# Changing a minibinder against nucleoid-associated protein DHW82_08105

The target was DHW82_08105, a nucleoid-associated protein from Spirochaetota, or possibly one domain of it. The site comprised helices near both ends of its chain and the adjoining loops.

Target sequence: MNSQGGMFDFGNIMKQVKGFKDSIDTMKKSMEDKTVEGSSGGGMVKAVITGAQKVKKIILSDEILAENDKEMLEAMITAAVNDGLSRADEMVKTEMGSLASSMGLPLNGLL

Starting binder, a helical minibinder of 93 residues: SESIEEKIMKFLFENVDPDEIFDELDYYREFLKKLQKVLGVESPEIIEEYDRIAERVEEERDEEDPEDLYEYFKKNMEKILKKIFKEFLFNSN

This is the structural model for those sequences.
Amino acid sequence: MNSQGGMFDFGNIMKQVKGFKDSIDTMKKSMEDKTVEGSSGGGMVKAVITGAQKVKKIILSDEILAENDKEMLEAMITAAVNDGLSRADEMVKTEMGSLASSMGLPLNGLL
Amino acid sequence: SESIEEKIMKFLFENVDPDEIFDELDYYREFLKKLQKVLGVESPEIIEEYDRIAERVEEERDEEDPEDLYEYFKKNMEKILKKIFKEFLFNSN
């Protein structure tokens, strides 16, 4: 009688676990490099933000530059960056939530 | 497609007679330790939880239907696996 035959042969299942771990680690790193776009003023200022919460790029329209208003520009850059940071956080939470859901994991208190 | 957790549960319990778990409690324990090591998320609390589950199964071995203890053990193993993978997904940097 083979009481726990699968138990003595861990090698194959642990190889699958390692492959899974490597896939997830790659996905987590990929999420950190993905970008979203925050905006303000109807798109006159845009901020490209990574999943790692880094500002990658600020994009100013000719329209906002023509306003020639330093305080308005500073406020709109701040708003675009904060919008982008919020969207990046949402993107990462959504993708991690989808991954956890596909594994049957409860998400309570994690989002 | 089949999740890694479902593959593990099939590996651990497919073709296992309910009364055989009592003789293999150390093997399940070593599996969990190896799993945590491979995932890089070692938690003494999870092994302590397993030890309590294994202890209860052994205590009730002579008083309960083996099929009922098997389902109890299997369900709690599933909970432990979910905790391990949750820790891996959300607590690694």

All structures and binding outcomes here were predicted by computer, and none was measured.

## 1. E5D, F11W, L35A and L89S

This variant was expected to be a far weaker binder than the start. No reliable complex emerged, so only the old contacts offered clues. Binder Leu89 had rested against target Ile24, Met96, Leu99 and Ala100, a greasy patch probably ill suited to serine. Binder Phe11 and Leu35 had also made nonpolar contacts, so the blame could not be assigned.

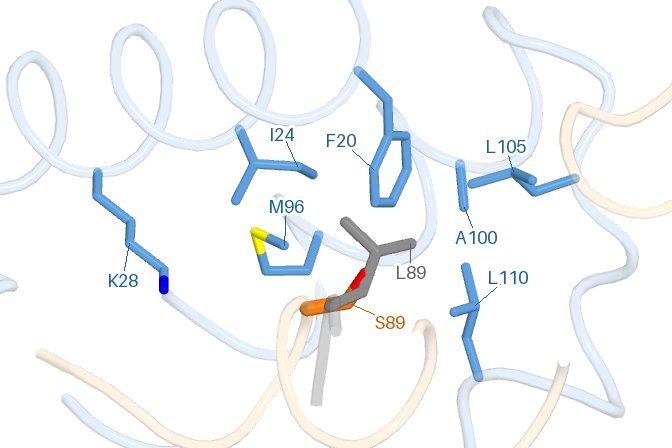
L89S near target Ile24, Met96 and Ala100, with the old side chain gray, the new one orange and target residues blue. In every panel, a dashed line is a polar contact in that particular model; the text follows the consensus of the predictions, so the two can differ.

## 2. E20N and K82Y

These changes were predicted to be harmless but no improvement. Binder Lys82, in helix 4, had only grazed the target, whereas tyrosine lay against target Pro106 and Leu110. Binder position 20 lost a marginal contact. The added packing brought no net gain, and the starting design stayed.

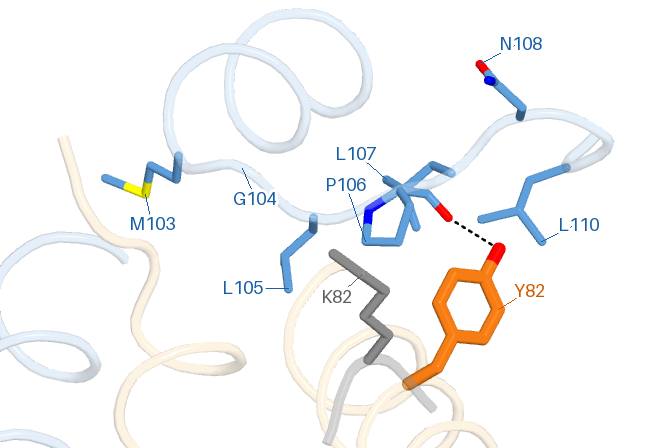
K82Y beside target Leu105, Pro106 and Leu110.

## 3. E5F and K82A

The variant carrying this pair was expected to be a stronger binder, and it became the best design so far. Binder Glu5, in helix 1, had hardly reached the target, but phenylalanine packed against target Leu105 and Pro106. Binder Ala82 also met that proline. Nonpolar side chains plausibly suited this hydrophobic loop better than charged ones, though neither change was tried alone. Hydrogen bonds also appeared from binder Ser3 to the target's Met103 backbone and from binder Lys7 to target Gln16.

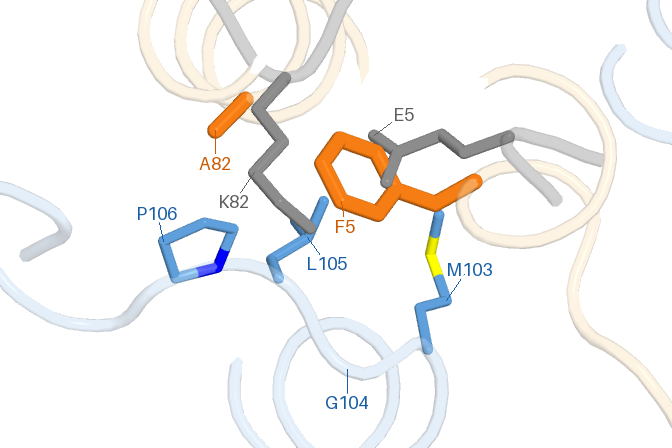
E5F and K82A along the target loop from Met103 to Pro106.

## 4. E6F, V38I, F88M and S92E

Together these were predicted to be neutral and were not kept. Binder Met88 preserved the ring's contacts with target Phe20, Lys21 and Ile24, while binder Ile38 added target Met14. Binder Phe6 found no steady partner, and Glu92 gave up the serine's hydrogen bonding to target Lys28, which was apparently dispensable in this combination.

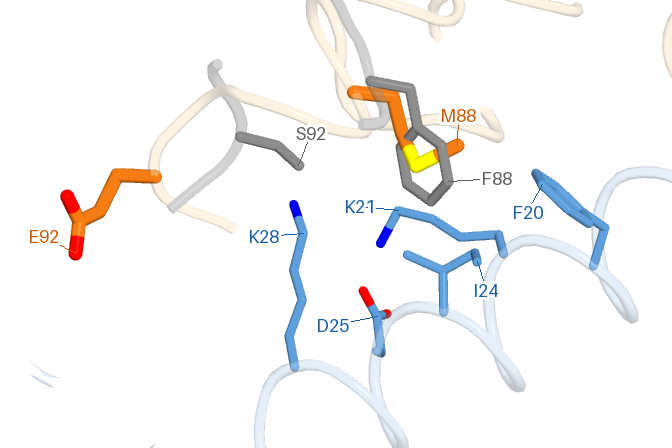
F88M and S92E near target Phe20, Ile24 and Lys28.

## 5. L39F and F88W

A weaker binder was expected from this pair, so it was dropped. Both larger side chains kept their target partners, and binder Trp88 even added a hydrogen bond to target Asp25. However, binder helix 2 lost contacts with target Phe8, Phe10 and Val17. The extra bulk may have shifted it.

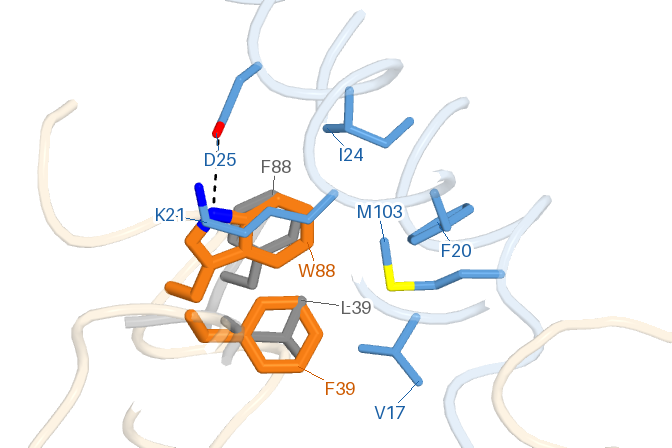
F88W and L39F facing target Val17, Phe20 and Asp25.

## 6. V38M, K86P, L89F and S92P

This set was predicted to be very harmful. Binder Phe89 still occupied the leucine's patch, but its backbone hydrogen bond to target Lys28 was gone, as was the hydrogen bonding from binder position 92. Binder Met38 traded target Val17 for Met14. Proline at position 86, unable to donate a backbone hydrogen bond, may also have distorted helix 4.

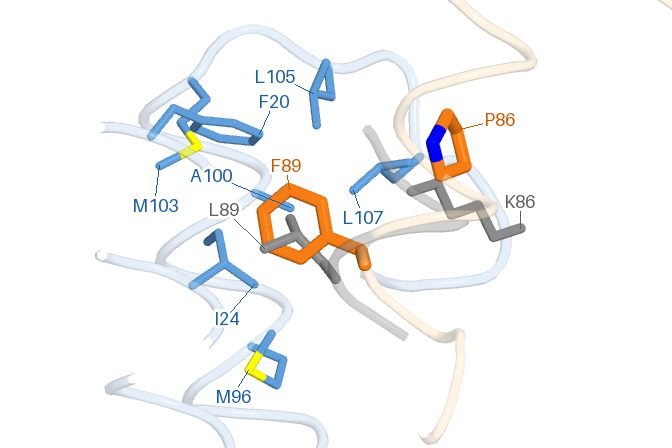
L89F and K86P near target Ile24, Met96 and Leu105.

## 7. S3T, E24D, Y27F and K86V

These changes were predicted to be helpful, and all were carried forward. Binder Val86 exchanged the lysine's hydrogen bond to the target's Gly109 backbone for packing on both Leu110 and Leu111, a plausible match for that oily tail. Binder Thr3 kept the serine's bond to target Met103, Phe27 held target Phe10 but lost Phe8, and Asp24 had no steady contact. No change could be credited individually.

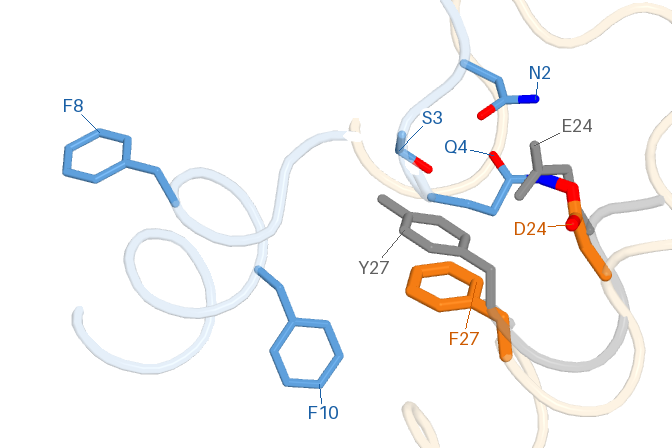
Y27F and E24D near target Gln4, Phe8 and Phe10.

## 8. E58R and F88A

The predicted effect was neutral, and the best design so far stood. Binder position 58 lay away from the target. Alanine at 88 surrendered the ring's packing on target Phe20, Lys21 and Ile24, while binder Thr3 and Phe5 gained contacts around target Met103 and Gly104. Those gains may have compensated, or the ring may have contributed little.

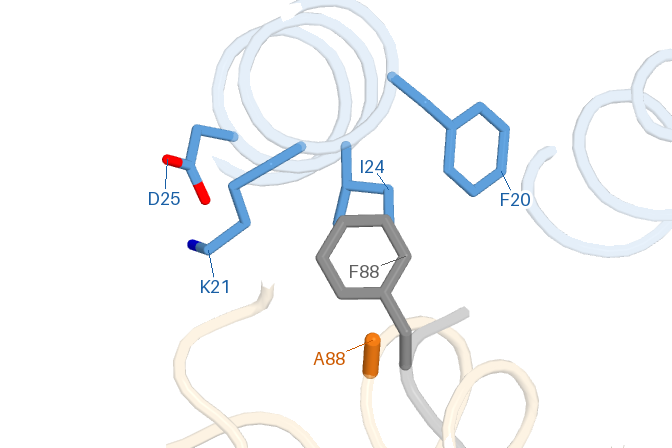
F88A opposite target Phe20, Lys21 and Ile24.

## 9. I4L and D17E

This variant was expected to bind about as well as its parent and was set aside. Binder Leu4 kept target Gln16 and Phe20 but lost Val17, and binder position 17 remained off the interface. Binder Thr3 and Phe5 again gained loop contacts without an overall benefit.

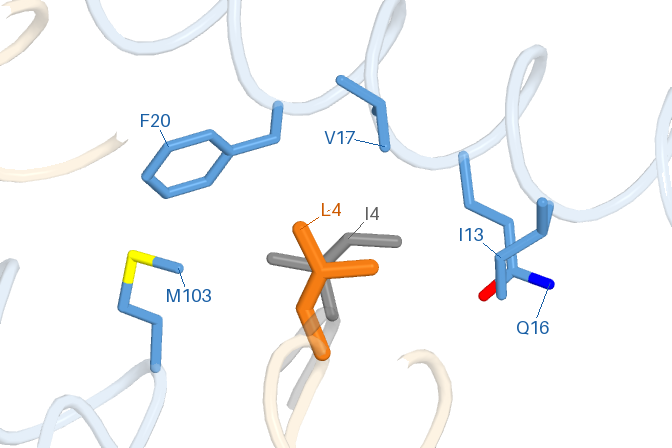
I4L beside target Gln16, Val17 and Phe20.

## 10. K7Y, E20R, L35I and L89K

A much weaker binder was expected here, with no dependable docked structure. Lysine at binder position 89 would have brought a charge into the hydrophobic patch, a likely penalty. K7Y also removed the side chain that had bonded to target Gln16, so the cause was not isolated.

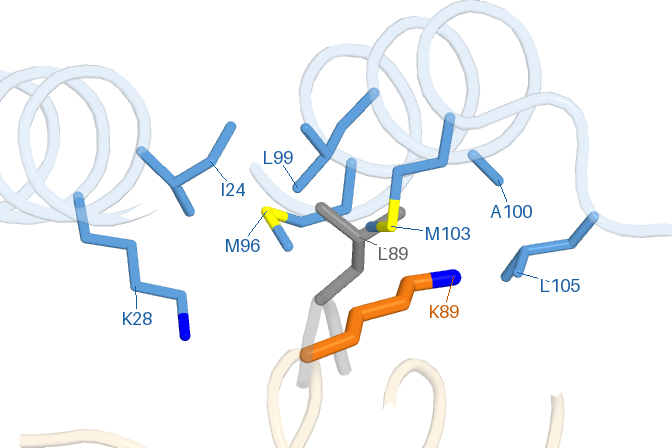
L89K among target Ile24, Met96, Leu99 and Ala100.

## 11. K34Y and K83S

Both changes together were predicted to be harmless, with no gain to keep. Binder Tyr34 covered target Phe10 and Met14 just as lysine had, presumably with its hydrocarbon stem. Binder Ser83 largely let go of target Leu110, suggesting that this contact was secondary.

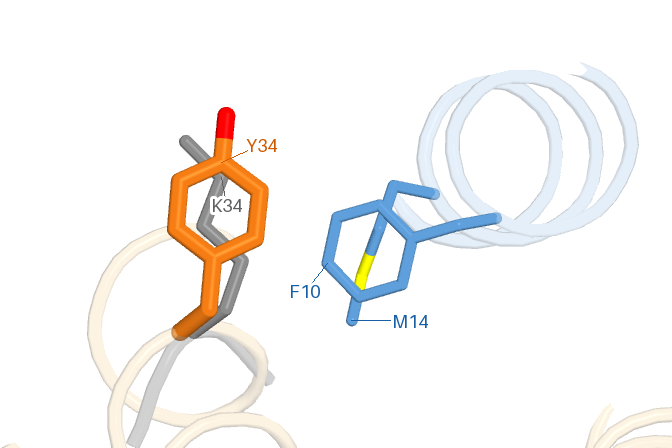
K34Y against target Phe10 and Met14.

## 12. I4M and F5L

This pair was predicted to be harmful. Binder Leu5 bonded to the target's Met103 backbone and touched Gly104, but lacked the ring's packing on Leu105 and Pro106. Binder Met4 lost target Gln16, as did Lys7, and binder Ala82 left target Pro106. A looser hold on the loop was a plausible cause.

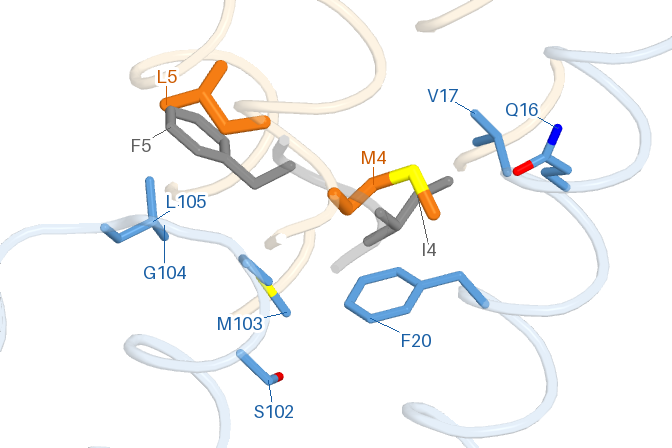
I4M and F5L near target Gln16, Phe20, Met103 and Leu105.

## 13. I4N, L12S, E20N and L89Y

The resulting variant was expected to be a far weaker binder and yielded no trustworthy complex. Asparagine put a polar group where binder Ile4 had met target Val17 and Phe20, and tyrosine brought bulk and a hydroxyl to position 89. Binder Leu12 had no steady target contact, but replacing it might have loosened the fold.

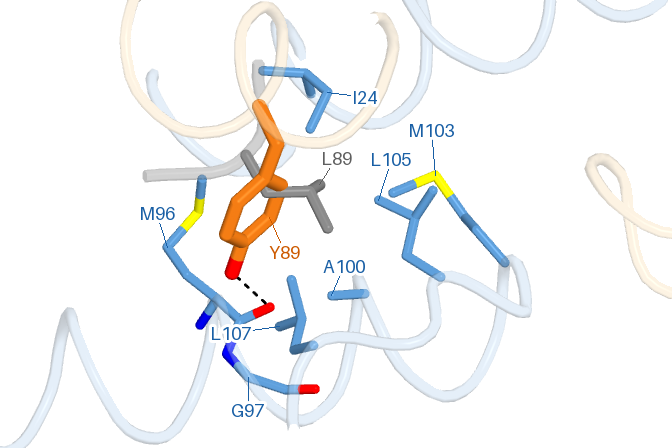
L89Y near target Ile24, Met96 and Ala100.

## 14. I4L and F88A

In combination, these were predicted to be helpful, giving a new best design so far. Binder Leu4 now reached target Met103 as well as Gln16 and Phe20, and binder Thr3 and Phe5 drew against the loop. Binder Ala88 again made little contact. Each change had been neutral with a different companion in variants 8 and 9, and the contacts did not fully explain their joint benefit.

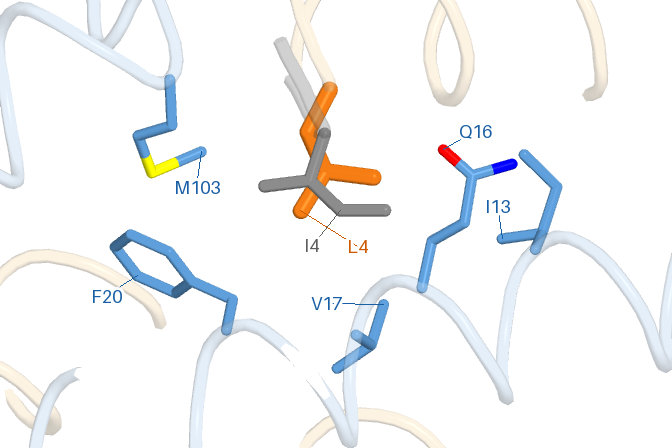
I4L between target Gln16, Phe20 and Met103.

## 15. L4K and V16D

This variant was expected to be a weaker binder. Binder Lys4 retained only target Met103, losing Gln16 and Phe20, and the bond from binder Lys7 to target Gln16 vanished. Binder Val16 had been peripheral, so the charge at position 4 seemed the likelier culprit.

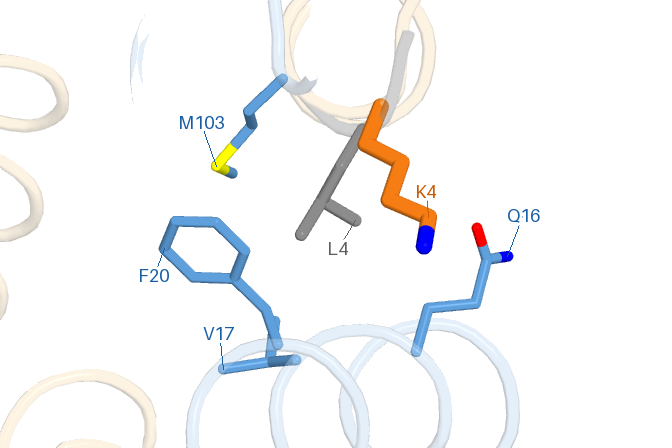
L4K near target Gln16, Phe20 and Met103.

## 16. D24E and F27Y

These reversions were predicted to make little difference and were not adopted. In the best design so far, binder Asp24 had come to hydrogen-bond with target Gln4 and the Met1 backbone. Glutamate lost those bonds, and binder Tyr27 kept only target Met1. The target's extreme N-terminus therefore seemed to contribute little.

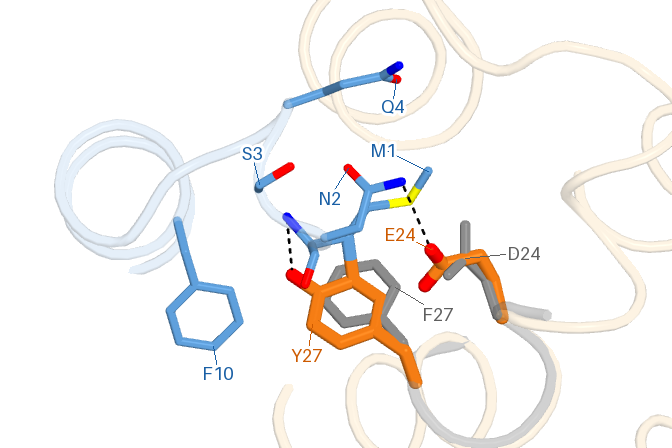
F27Y and D24E beside target Met1, Asn2 and Gln4.

## 17. F27H and L89F

The pair was predicted to be severely harmful. Binder Phe89 kept the leucine's partners and added target Met103 and Leu105, while binder Phe85 lost target Phe20. Binder His27 moved from target Met1 and Gln4 to Met7 and Phe8. The larger ring at 89 may have crowded the interface, though the histidine could have contributed.

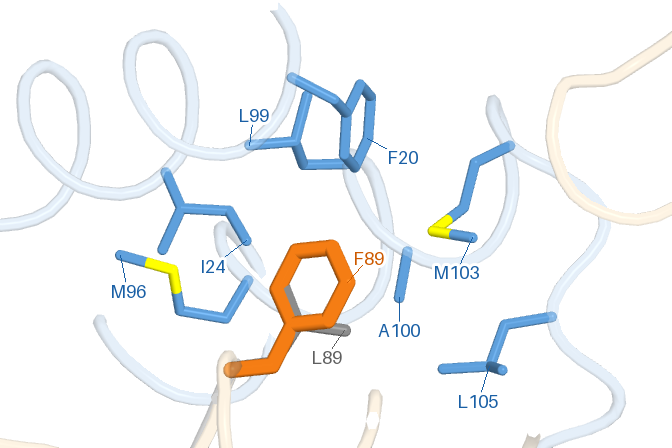
L89F among target Phe20, Ile24, Met96 and Met103.

## The best design overall

Variant 14 was the best overall. It carried S3T, I4L, E5F, E24D, Y27F, K82A, K86V and F88A, and was expected to be a far stronger binder than the start, with a confidently modelled interface.

Final sequence: SETLFEKIMKFLFENVDPDEIFDDLDFYREFLKKLQKVLGVESPEIIEEYDRIAERVEEERDEEDPEDLYEYFKKNMEKILAKIFVEALFNSN

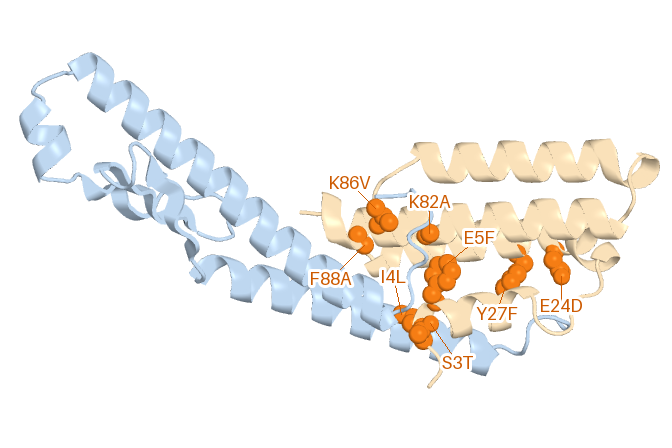
The final complex, with the target pale blue, the binder pale orange and side chains that differ from the start as orange spheres.

## What this target wants

The predictions favored a mostly hydrophobic interface with well-fitted side chains. Binder position 89 was best left as leucine, against target Phe20, Ile24, Met96, Leu99 and Ala100. Every variant with a polar, charged or aromatic replacement fared far worse, although each carried other changes.

At the target's Met103 to Leu111 stretch, the predictions favored binder Leu4, Phe5, Ala82 and Val86, with a hydroxyl side chain at position 3. Binder Phe11, Phe31, Leu35, Val38 and Leu39 covered the target helix from Phe10 to Lys18, while binder Lys7 bonded to target Gln16. Binder position 88 needed no ring, and positions 24, 34, 83 and 92 appeared tolerant.

The changes to avoid, each seen only in combination, were polar or charged residues at binder position 4, loss of the ring at 5, added bulk at 39 and 88, and proline within helix 4.